Designing an antibody Fv against an AsnC/Lrp ligand binding domain

How does an antibody grip a surface made largely of loops, where exposed backbone and acidic side chains lie beside small hydrophobic patches? Polar groups need partners to replace the water they lose, while nonpolar ones need a close fit. Here that surface belongs to a bacterial transcription regulator AsnC/Lrp ligand binding domain-containing protein.

Target: MNVAFLLLTLDGNTPAQVAREARNLPGVSEVYATLGPYDVVVVARTELSRDIPALADRLRKIHGVAQVVTCVAV

Starting Fv: VH: EVQLVESGGGLVQPKGSLKLSCAASGFTFSDSTMNWVRQAPGKGLEWVARIRIKFNDYATYYADSVKDRFTISRDDSQSMLYLQMNNLKTEDTAMYYCVRLGREKRSPGVVFAFPYWGQGTLVTVSA VL: DIQMTQSTSSLSASLGDRVTISCRASQDIDRYLNWYQQKPDGTVKVLIYYASRLQSGVPSRFSGSGSGTDYSLTISNLEQEDIATYFCQQTFSFPPTFGGGTKLEIK

Here is the predicted structure of the unmutated complex.
């Protein structure tokens, strides 16, 4: 099981709406609105490691997502 | 100081075309999501179009009332926002505002508003 | 799209009064609601974001409240410079939509 934290910054959509769309994506287990340098953190749990960069690409396409930074847990 | 200056408004006949411009200064234009908002005479405010930044492939969004007739675009090197308006209708008569999306970050998370507006440019569509 | 309704289109009050302007959303917008002031010359500025947070530089006599579908803007100790039209706006669901406006006049 692969675990990653995908750190999002937003540019004109709410954390609630981004979270709704993100939760529909395969591998997403939790979504949090955050303070500090990022606006949303997505926790992903996938069976294949290649599914993490695929998820990051899908998150980038959500309306209002400006940046996605991927932190893979080791 | 943030400044947004619209130009290009005027009188045009139905089915005509017009291109609006907005000159931006006092902020990093290339990092900002930009919008057009309009106000018909004696009416309220209506969001018209949005364009995102280069990271998002300059994705664009339109109100249903203008979809397929209006095109929002930007030139980041010149700090310019544009609205190409084609096939104009009398109901498009309005003051058009250039608007920068603003963000504020406090619990429960980031929120958005329109804190930065230009003075507007008037478009009149009349036979 | 979420429709925003300001049932009062114009309002008349005296200097020093406390006035309340109402705004209703067609669905729950979870406090993602902003208030704008449009002066008679057409200039627009934000007063309140996220239902109750005052924008920097806005006088403390302005306040916002509400939740769910029902929101209000309150102006205490009304001043001459408060002559304007006031608009609510939801940012909960794209596209952002505005109320029809409430024109405030001083008698």
């Amino acid at each position: 099981m692969n675990v990653a934290f995908l750190l999002l910054t937003l540019d004109g959509n709410t954390p609630a709406q981004v979270a709704r769309e993100a939760r529909n994506l395969p591998g997403v287990s939790e979504v949090y609105a955050t303070l500090g340098p990022y606006d949303v953190v997505v926790v992903a749990r996938t069976e294949l490691s290649r599914d993490i960069p695929a998820l990051a690409d899908r998150l980038r396409k959500i309306h209002g997502v400006a940046q996605v930074v991927t932190c893979v847990a080791v | 100081e943030v400044q947004l200056v619209e130009s290009g408004g005027g009188l045009v006949q139905p089915k005509g075309s017009l291109k609006l411009s907005c000159a931006a200064s006092g902020f990093t234009f290339s990092d900002s999501t930009m919008n057009w908002v309009r106000q018909a005479p004696g009416k309220g405010l209506e969001w018209v179009a949005r364009i995102r930044i280069k990271f998002n492939d300059y994705a664009t969004y339109y109100a249903d009332s203008v979809k397929d007739r209006f095109t929002i675009s930007r030139d980041d090197s010149q700090s310019m926002l544009y609205l190409q308006m084609n096939n104009l209708k009398t109901e498009d008569t309005a003051m058009y505002y250039c608007v920068r999306l603003g963000r504020e970050k406090r619990s429960p998370g980031v929120v958005f508003a329109f804190p930065y507006w230009g003075q507007g440019t008037l478009v009149t569509v009349s036979a | 799209d979420i429709q925003m309704t300001q049932s009062t289109s114009s309002l008349s009050a005296s200097l020093g009064d406390r006035v309340t302007i109402s705004c209703r959303a067609s669905q729950d917008i979870d406090r993602y609601l902003n208030w704008y002031q449009q002066k008679p010359d057409g200039t627009v500025k934000v007063l309140i974001y996220y239902a109750s947070r005052l924008q920097s530089g806005v006088p403390s006599r302005f306040s916002g409240s509400g939740s769910g579908t029902d929101y209000s803007l309150t102006i205490s100790n009304l001043e001459q410079e408060d002559i304007a039209t006031y608009f609510c706006q939801q940012t909960f669901s794209f596209p952002p939509t505005f109320g029809g406006g409430t024109k405030l006049e001083i008698k």

Binder residues are marked VH or VL and numbered sequentially along each chain; all others are the target's. Every structure, and every verdict on whether binding rises, falls or holds, comes from computation rather than measurement. Each round modifies the baseline, the best design so far.

1. Problem: What follows from VH T33->V + S107->G + P108->V, in CDR-H1 and CDR-H3? Solution: The modelled interface improves, and this becomes the baseline. VH V33 packs against target D11, where threonine made a hydrogen bond. VH 107 still grazes L35, VH 108 loses its faint touch on A33, and VH D57 gains a salt bridge to R60. No single substitution can take the credit.

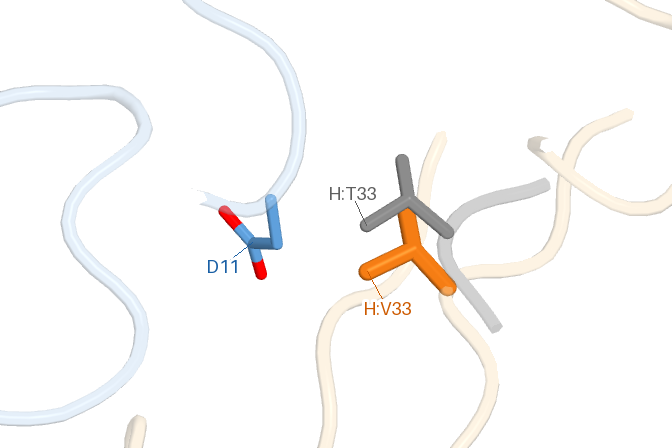
VH T33->V beside target D11, with the old side chain gray, the new one orange and target residues blue. Throughout, dashed lines are the polar contacts of just the one model drawn; the text follows the consensus of the predictions, so the two can differ.

2. Problem: How does VH R52->K + F112->V with VL T91->Q fare? Solution: It is predicted to diminish binding sharply, and no reliable pose emerges. In the baseline, VH R52 lies against G64, VH F112 covers the L10 to N13 stretch, and VL T91 skims T14. Valine may be too small to replace the ring, though the causes cannot be separated.

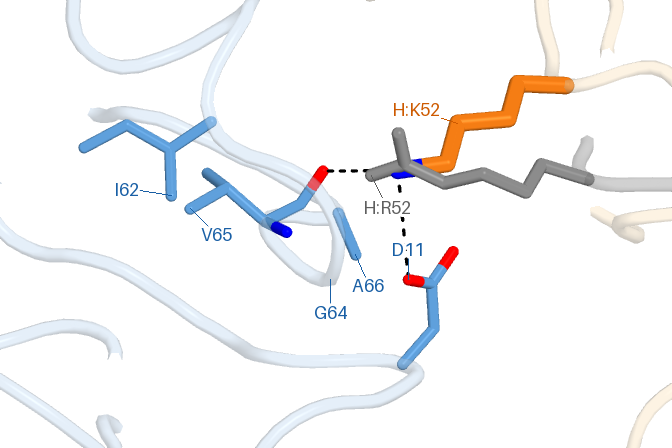
VH R52->K with target D11, I62, G64, V65 and A66.

3. Problem: What about VH R50->V + N56->L + K105->Q? Solution: A much weaker binder is expected, with no trustworthy pose. VH R50 and N56 hydrogen-bond to the backbone of G12 and V65, respectively, which hydrocarbon side chains cannot do. VH K105 bonds to the backbone of T34, G36 and Y38 and pairs with D39, so glutamine's lack of charge is probably costly.

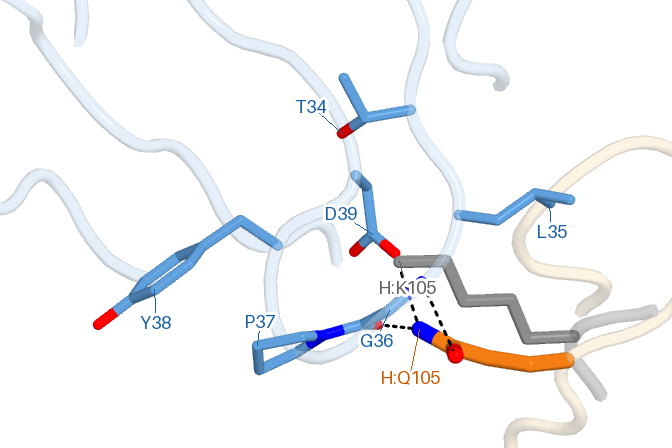
VH K105->Q with the target segment T34 to D39.

4. Problem: What does VH N56->F do alone in CDR-H2? Solution: It is predicted to destabilize the complex. The ring rests on A66 in place of the hydrogen bond to V65. VH R50 also loses G12, VH R52 loses G64 and VH F55 loses R60, suggesting that the bulky ring shifts its neighbours.

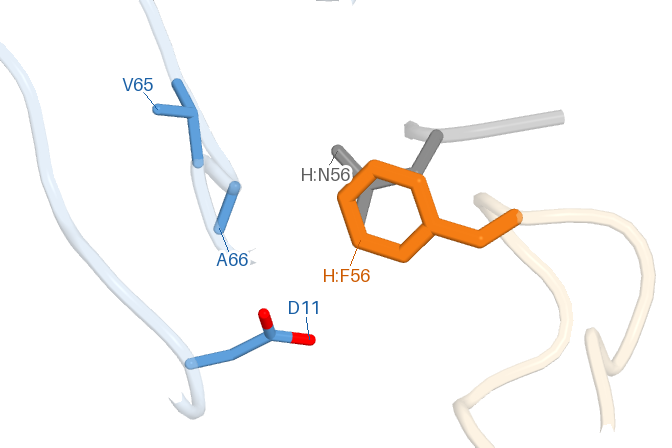
VH N56->F with target D11, V65 and A66.

5. Problem: Where does VH N56->P + G109->E + V110->G lead? Solution: The modelled interface deteriorates severely, leaving no dependable pose. Proline cannot donate VH N56's hydrogen bond, and glycine removes the side chain with which VH V110 meets L10, P15 and D39. Glutamate adds bulk and charge where VH G109 brushed T34 and L35. Any of these could contribute.

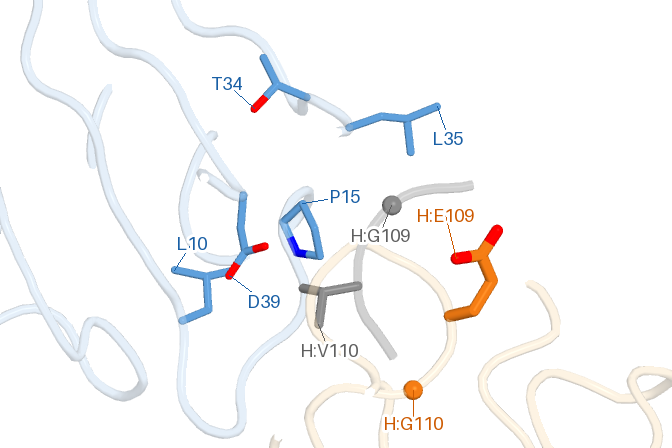
VH V110->G + G109->E laid onto the baseline's pose, with target L10, P15, T34, L35 and D39.

6. Problem: What happens with VH G109->V + F112->H and VL F92->E? Solution: Binding is predicted to diminish. VH H112 stays on D11 to N13 and bonds to the G12 backbone, but both it and VH V110 lose L10, and VH R50 releases G12. VH V109 makes no lasting contact, although VH V108 now reaches A33 to L35. VL E92 retains a hydrogen bond to Q17. Uncovering the hydrophobic L10 may outweigh the gains.

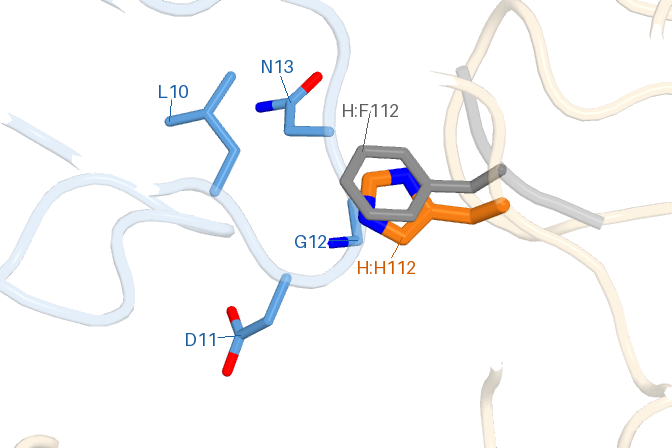
VH F112->H with target L10, D11, G12 and N13.

7. Problem: What is the effect of VH G107->R + F112->G with VL Y32->T? Solution: The complex is predicted to be greatly destabilized, and its pose is unresolved. The rings of VH F112 and VL Y32, which together cover L10 to T14, are both gone. That plausibly matters more than adding arginine at the edge, near L35.

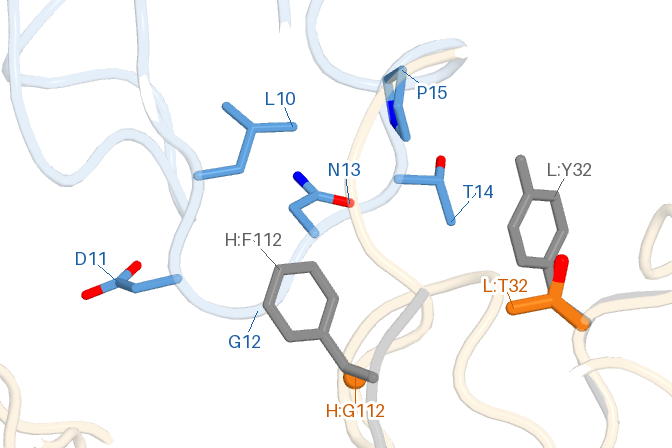
VH F112->G and VL Y32->T laid onto the baseline's pose, with target L10 to P15.

8. Problem: How about VH V33->I + V108->P + G109->V? Solution: This is expected to be a weaker binder. VH I33 still meets D11 and VH P108 settles on A33, while VH 109 drops its light touch on T34 and L35. CDR-H2 loses its contacts with R60 and G64 and VH N56's bond to V65, perhaps through a small shift of the whole Fv.

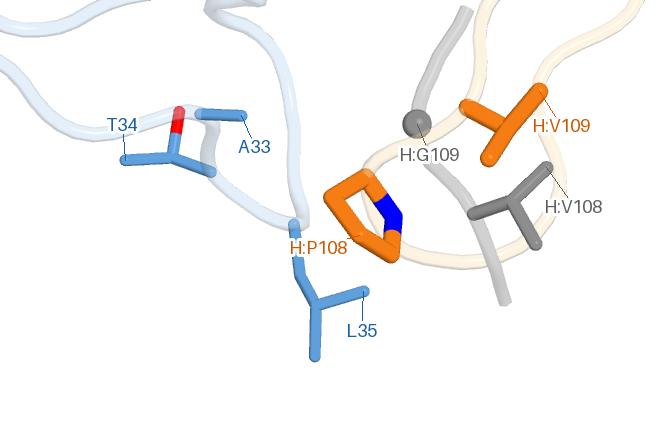
VH V108->P + G109->V with target A33, T34 and L35.

9. Problem: What comes of VH R106->G + V110->G with VL F92->E? Solution: Predicted binding falls steeply, without a credible pose. VH R106 has no stable target contact to lose, and VL F92 bonds to Q17 through backbone. Suspicion therefore falls again on the missing VH V110 side chain, though extra glycines may also loosen CDR-H3.

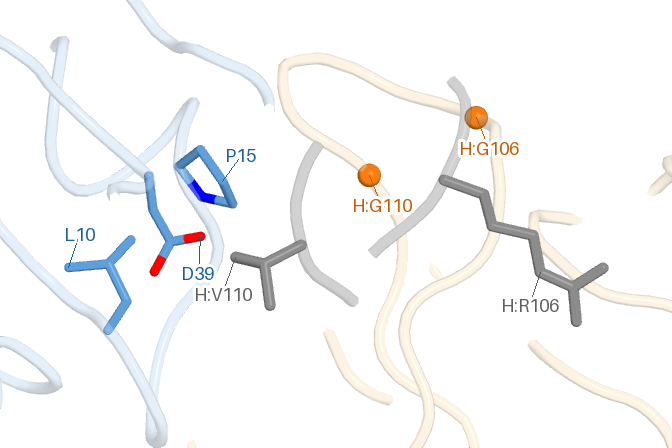
VH V110->G + R106->G with target L10, P15 and D39.

10. Problem: How does VH K105->H + F112->N with VL Y32->S perform? Solution: The modelled interface deteriorates drastically, and the Fv cannot be placed with confidence. Histidine, shorter and mostly neutral, is unlikely to reproduce lysine's bonds to D39 and the nearby backbone. Small polar residues also replace both rings covering L10 to T14.

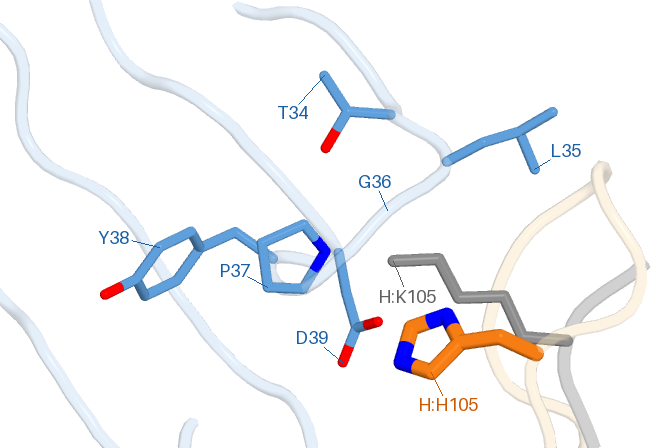
VH K105->H laid onto the baseline's pose, with target T34 to D39.

11. Problem: What does VH F55->L do alone in CDR-H2? Solution: It is predicted to boost binding greatly and becomes the baseline. Phenylalanine touched R60, A66 and Q67, whereas leucine keeps just Q67. VL F92 gains packing on Q17, while VH R50 loses G12, VH R52 loses G64, and VH N56's backbone partner changes from V65 to A66. Leucine may let the Fv sit more comfortably, but the contacts do not explain so large a gain.

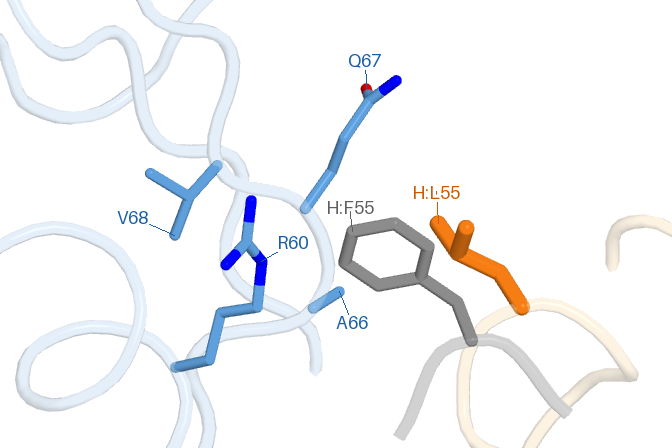
VH F55->L with target R60, A66, Q67 and V68.

12. Problem: What results from VH I53->T + N56->V + A113->Y? Solution: A stronger binder is expected, so the baseline moves here. VH V56 gives up the hydrogen bond to A66 but still packs there, and VH 53 and 113 make no consistent target contact before or after. New packing joins VH L55 to A66, VH Y61 to H63 and VH F112 to N13. Compact valine may fit where phenylalanine did not, although its effect is not isolated.

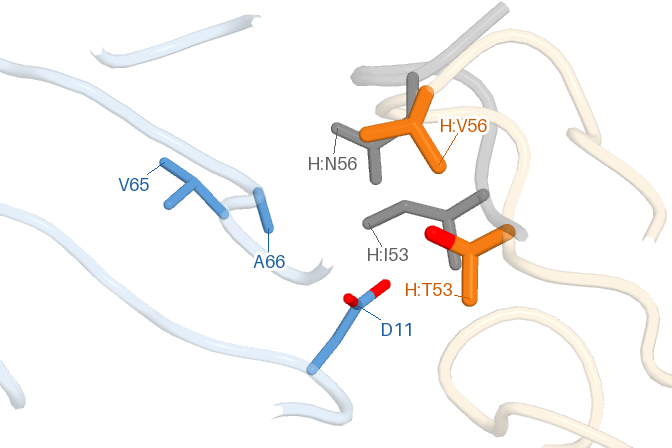
VH N56->V + I53->T with target D11, V65 and A66.

13. Problem: What does VH V33->K do next to target D11? Solution: It is predicted to destabilize the complex markedly. Lysine packs on D11 as valine did, but forms no salt bridge. VH R52 already pairs with that aspartate, so a second long cation may be crowded and shed water without reward.

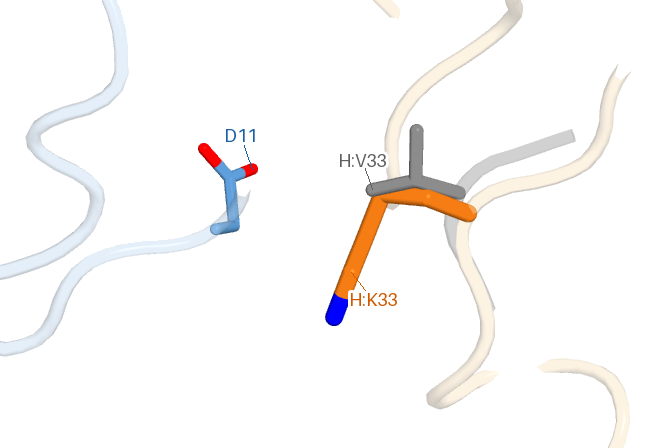
VH V33->K with target D11.

14. Problem: How does VH R52->G + L55->P with VL S93->Y turn out? Solution: The modelled interface deteriorates. Glycine forfeits the D11 salt bridge and the bond to the V65 backbone, and proline leaves Q67 and only grazes A66. VL Y93 packs on Q17, VL F92 reaches A16, and VH R50 and Y61 bond to G12 and H63, respectively. These gains apparently cannot repay the losses in CDR-H2.

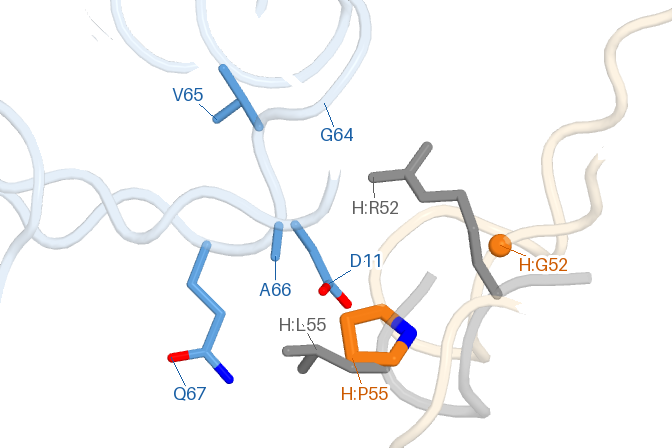
VH R52->G + L55->P with target D11 and G64 to Q67.

15. Problem: What about VH L55->T + K105->L with VL F92->Y? Solution: Binding is predicted to weaken. VH L105 hardly reaches L35 and D39, and lysine's salt bridge and hydrogen bonds vanish, probably the main cost. VH T55 leaves A66 and only skims Q67. VL Y92 packs on Q17 without the backbone bond, while VH R50 regains G12.

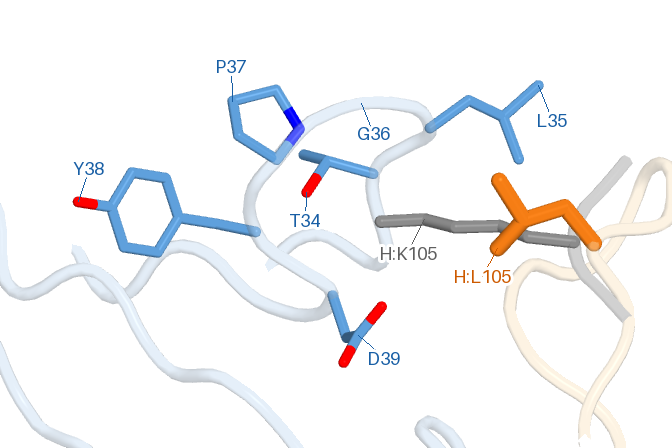
VH K105->L with target T34 to D39.

16. Problem: What follows from VH R52->K + L55->I + G107->L? Solution: The variant is expected to be a weaker binder. VH K52 preserves the D11 salt bridge but not the bond to V65, suggesting that arginine's broad guanidinium serves both partners better. VH I55 keeps Q67 but loses A66, VH L107 merely brushes L35, and VH V33 slips off D11.

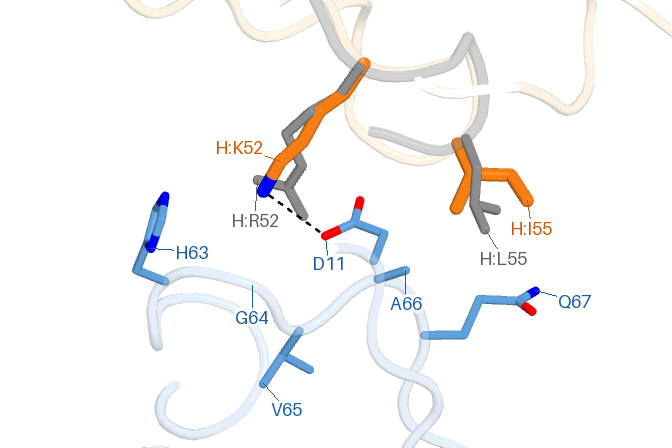
VH R52->K + L55->I with target D11 and H63 to Q67.

The best design comes from round 12 and carries VH T33->V + I53->T + F55->L + N56->V + S107->G + P108->V + A113->Y. Its interface is modelled with confidence, and it is predicted to bind far more strongly than the start.

Final Fv: VH: EVQLVESGGGLVQPKGSLKLSCAASGFTFSDSVMNWVRQAPGKGLEWVARIRTKLVDYATYYADSVKDRFTISRDDSQSMLYLQMNNLKTEDTAMYYCVRLGREKRGVGVVFYFPYWGQGTLVTVSA VL: DIQMTQSTSSLSASLGDRVTISCRASQDIDRYLNWYQQKPDGTVKVLIYYASRLQSGVPSRFSGSGSGTDYSLTISNLEQEDIATYFCQQTFSFPPTFGGGTKLEIK

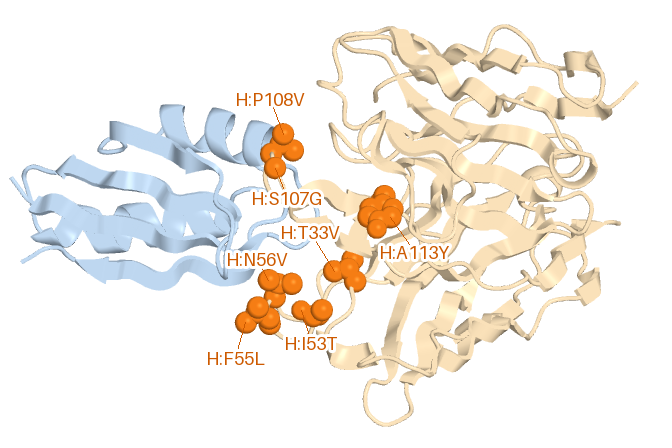
The whole final complex, with the target pale blue, the binder pale orange and side chains that differ from the start as orange spheres.

What, then, does this target want? The predictions favor cations that satisfy an aspartate and nearby backbone together: VH R52 for D11 and V65, and VH K105 for D39, T34, G36 and Y38, with VH R103 also pairing with D39. They favor hydrophobic cover from VH V110 on L10 and P15 and from VH F112 on L10 to N13. Aromatic rings complete the rim, with VL Y32 on T14, VL F92 on Q17, and VH Y61 and VL F94 on H63. Modest aliphatic side chains suit the remaining positions: leucine at VH 55 against A66 and Q67 has the clearest support, while the valines at VH 33 and 56 arrive only in combinations.

The predictions argue against lysine at VH 33 and phenylalanine at VH 55 or 56. On the less direct evidence of combined substitutions, they also discourage replacing VH R52 or K105 and shrinking VH V110, VH F112 or VL Y32.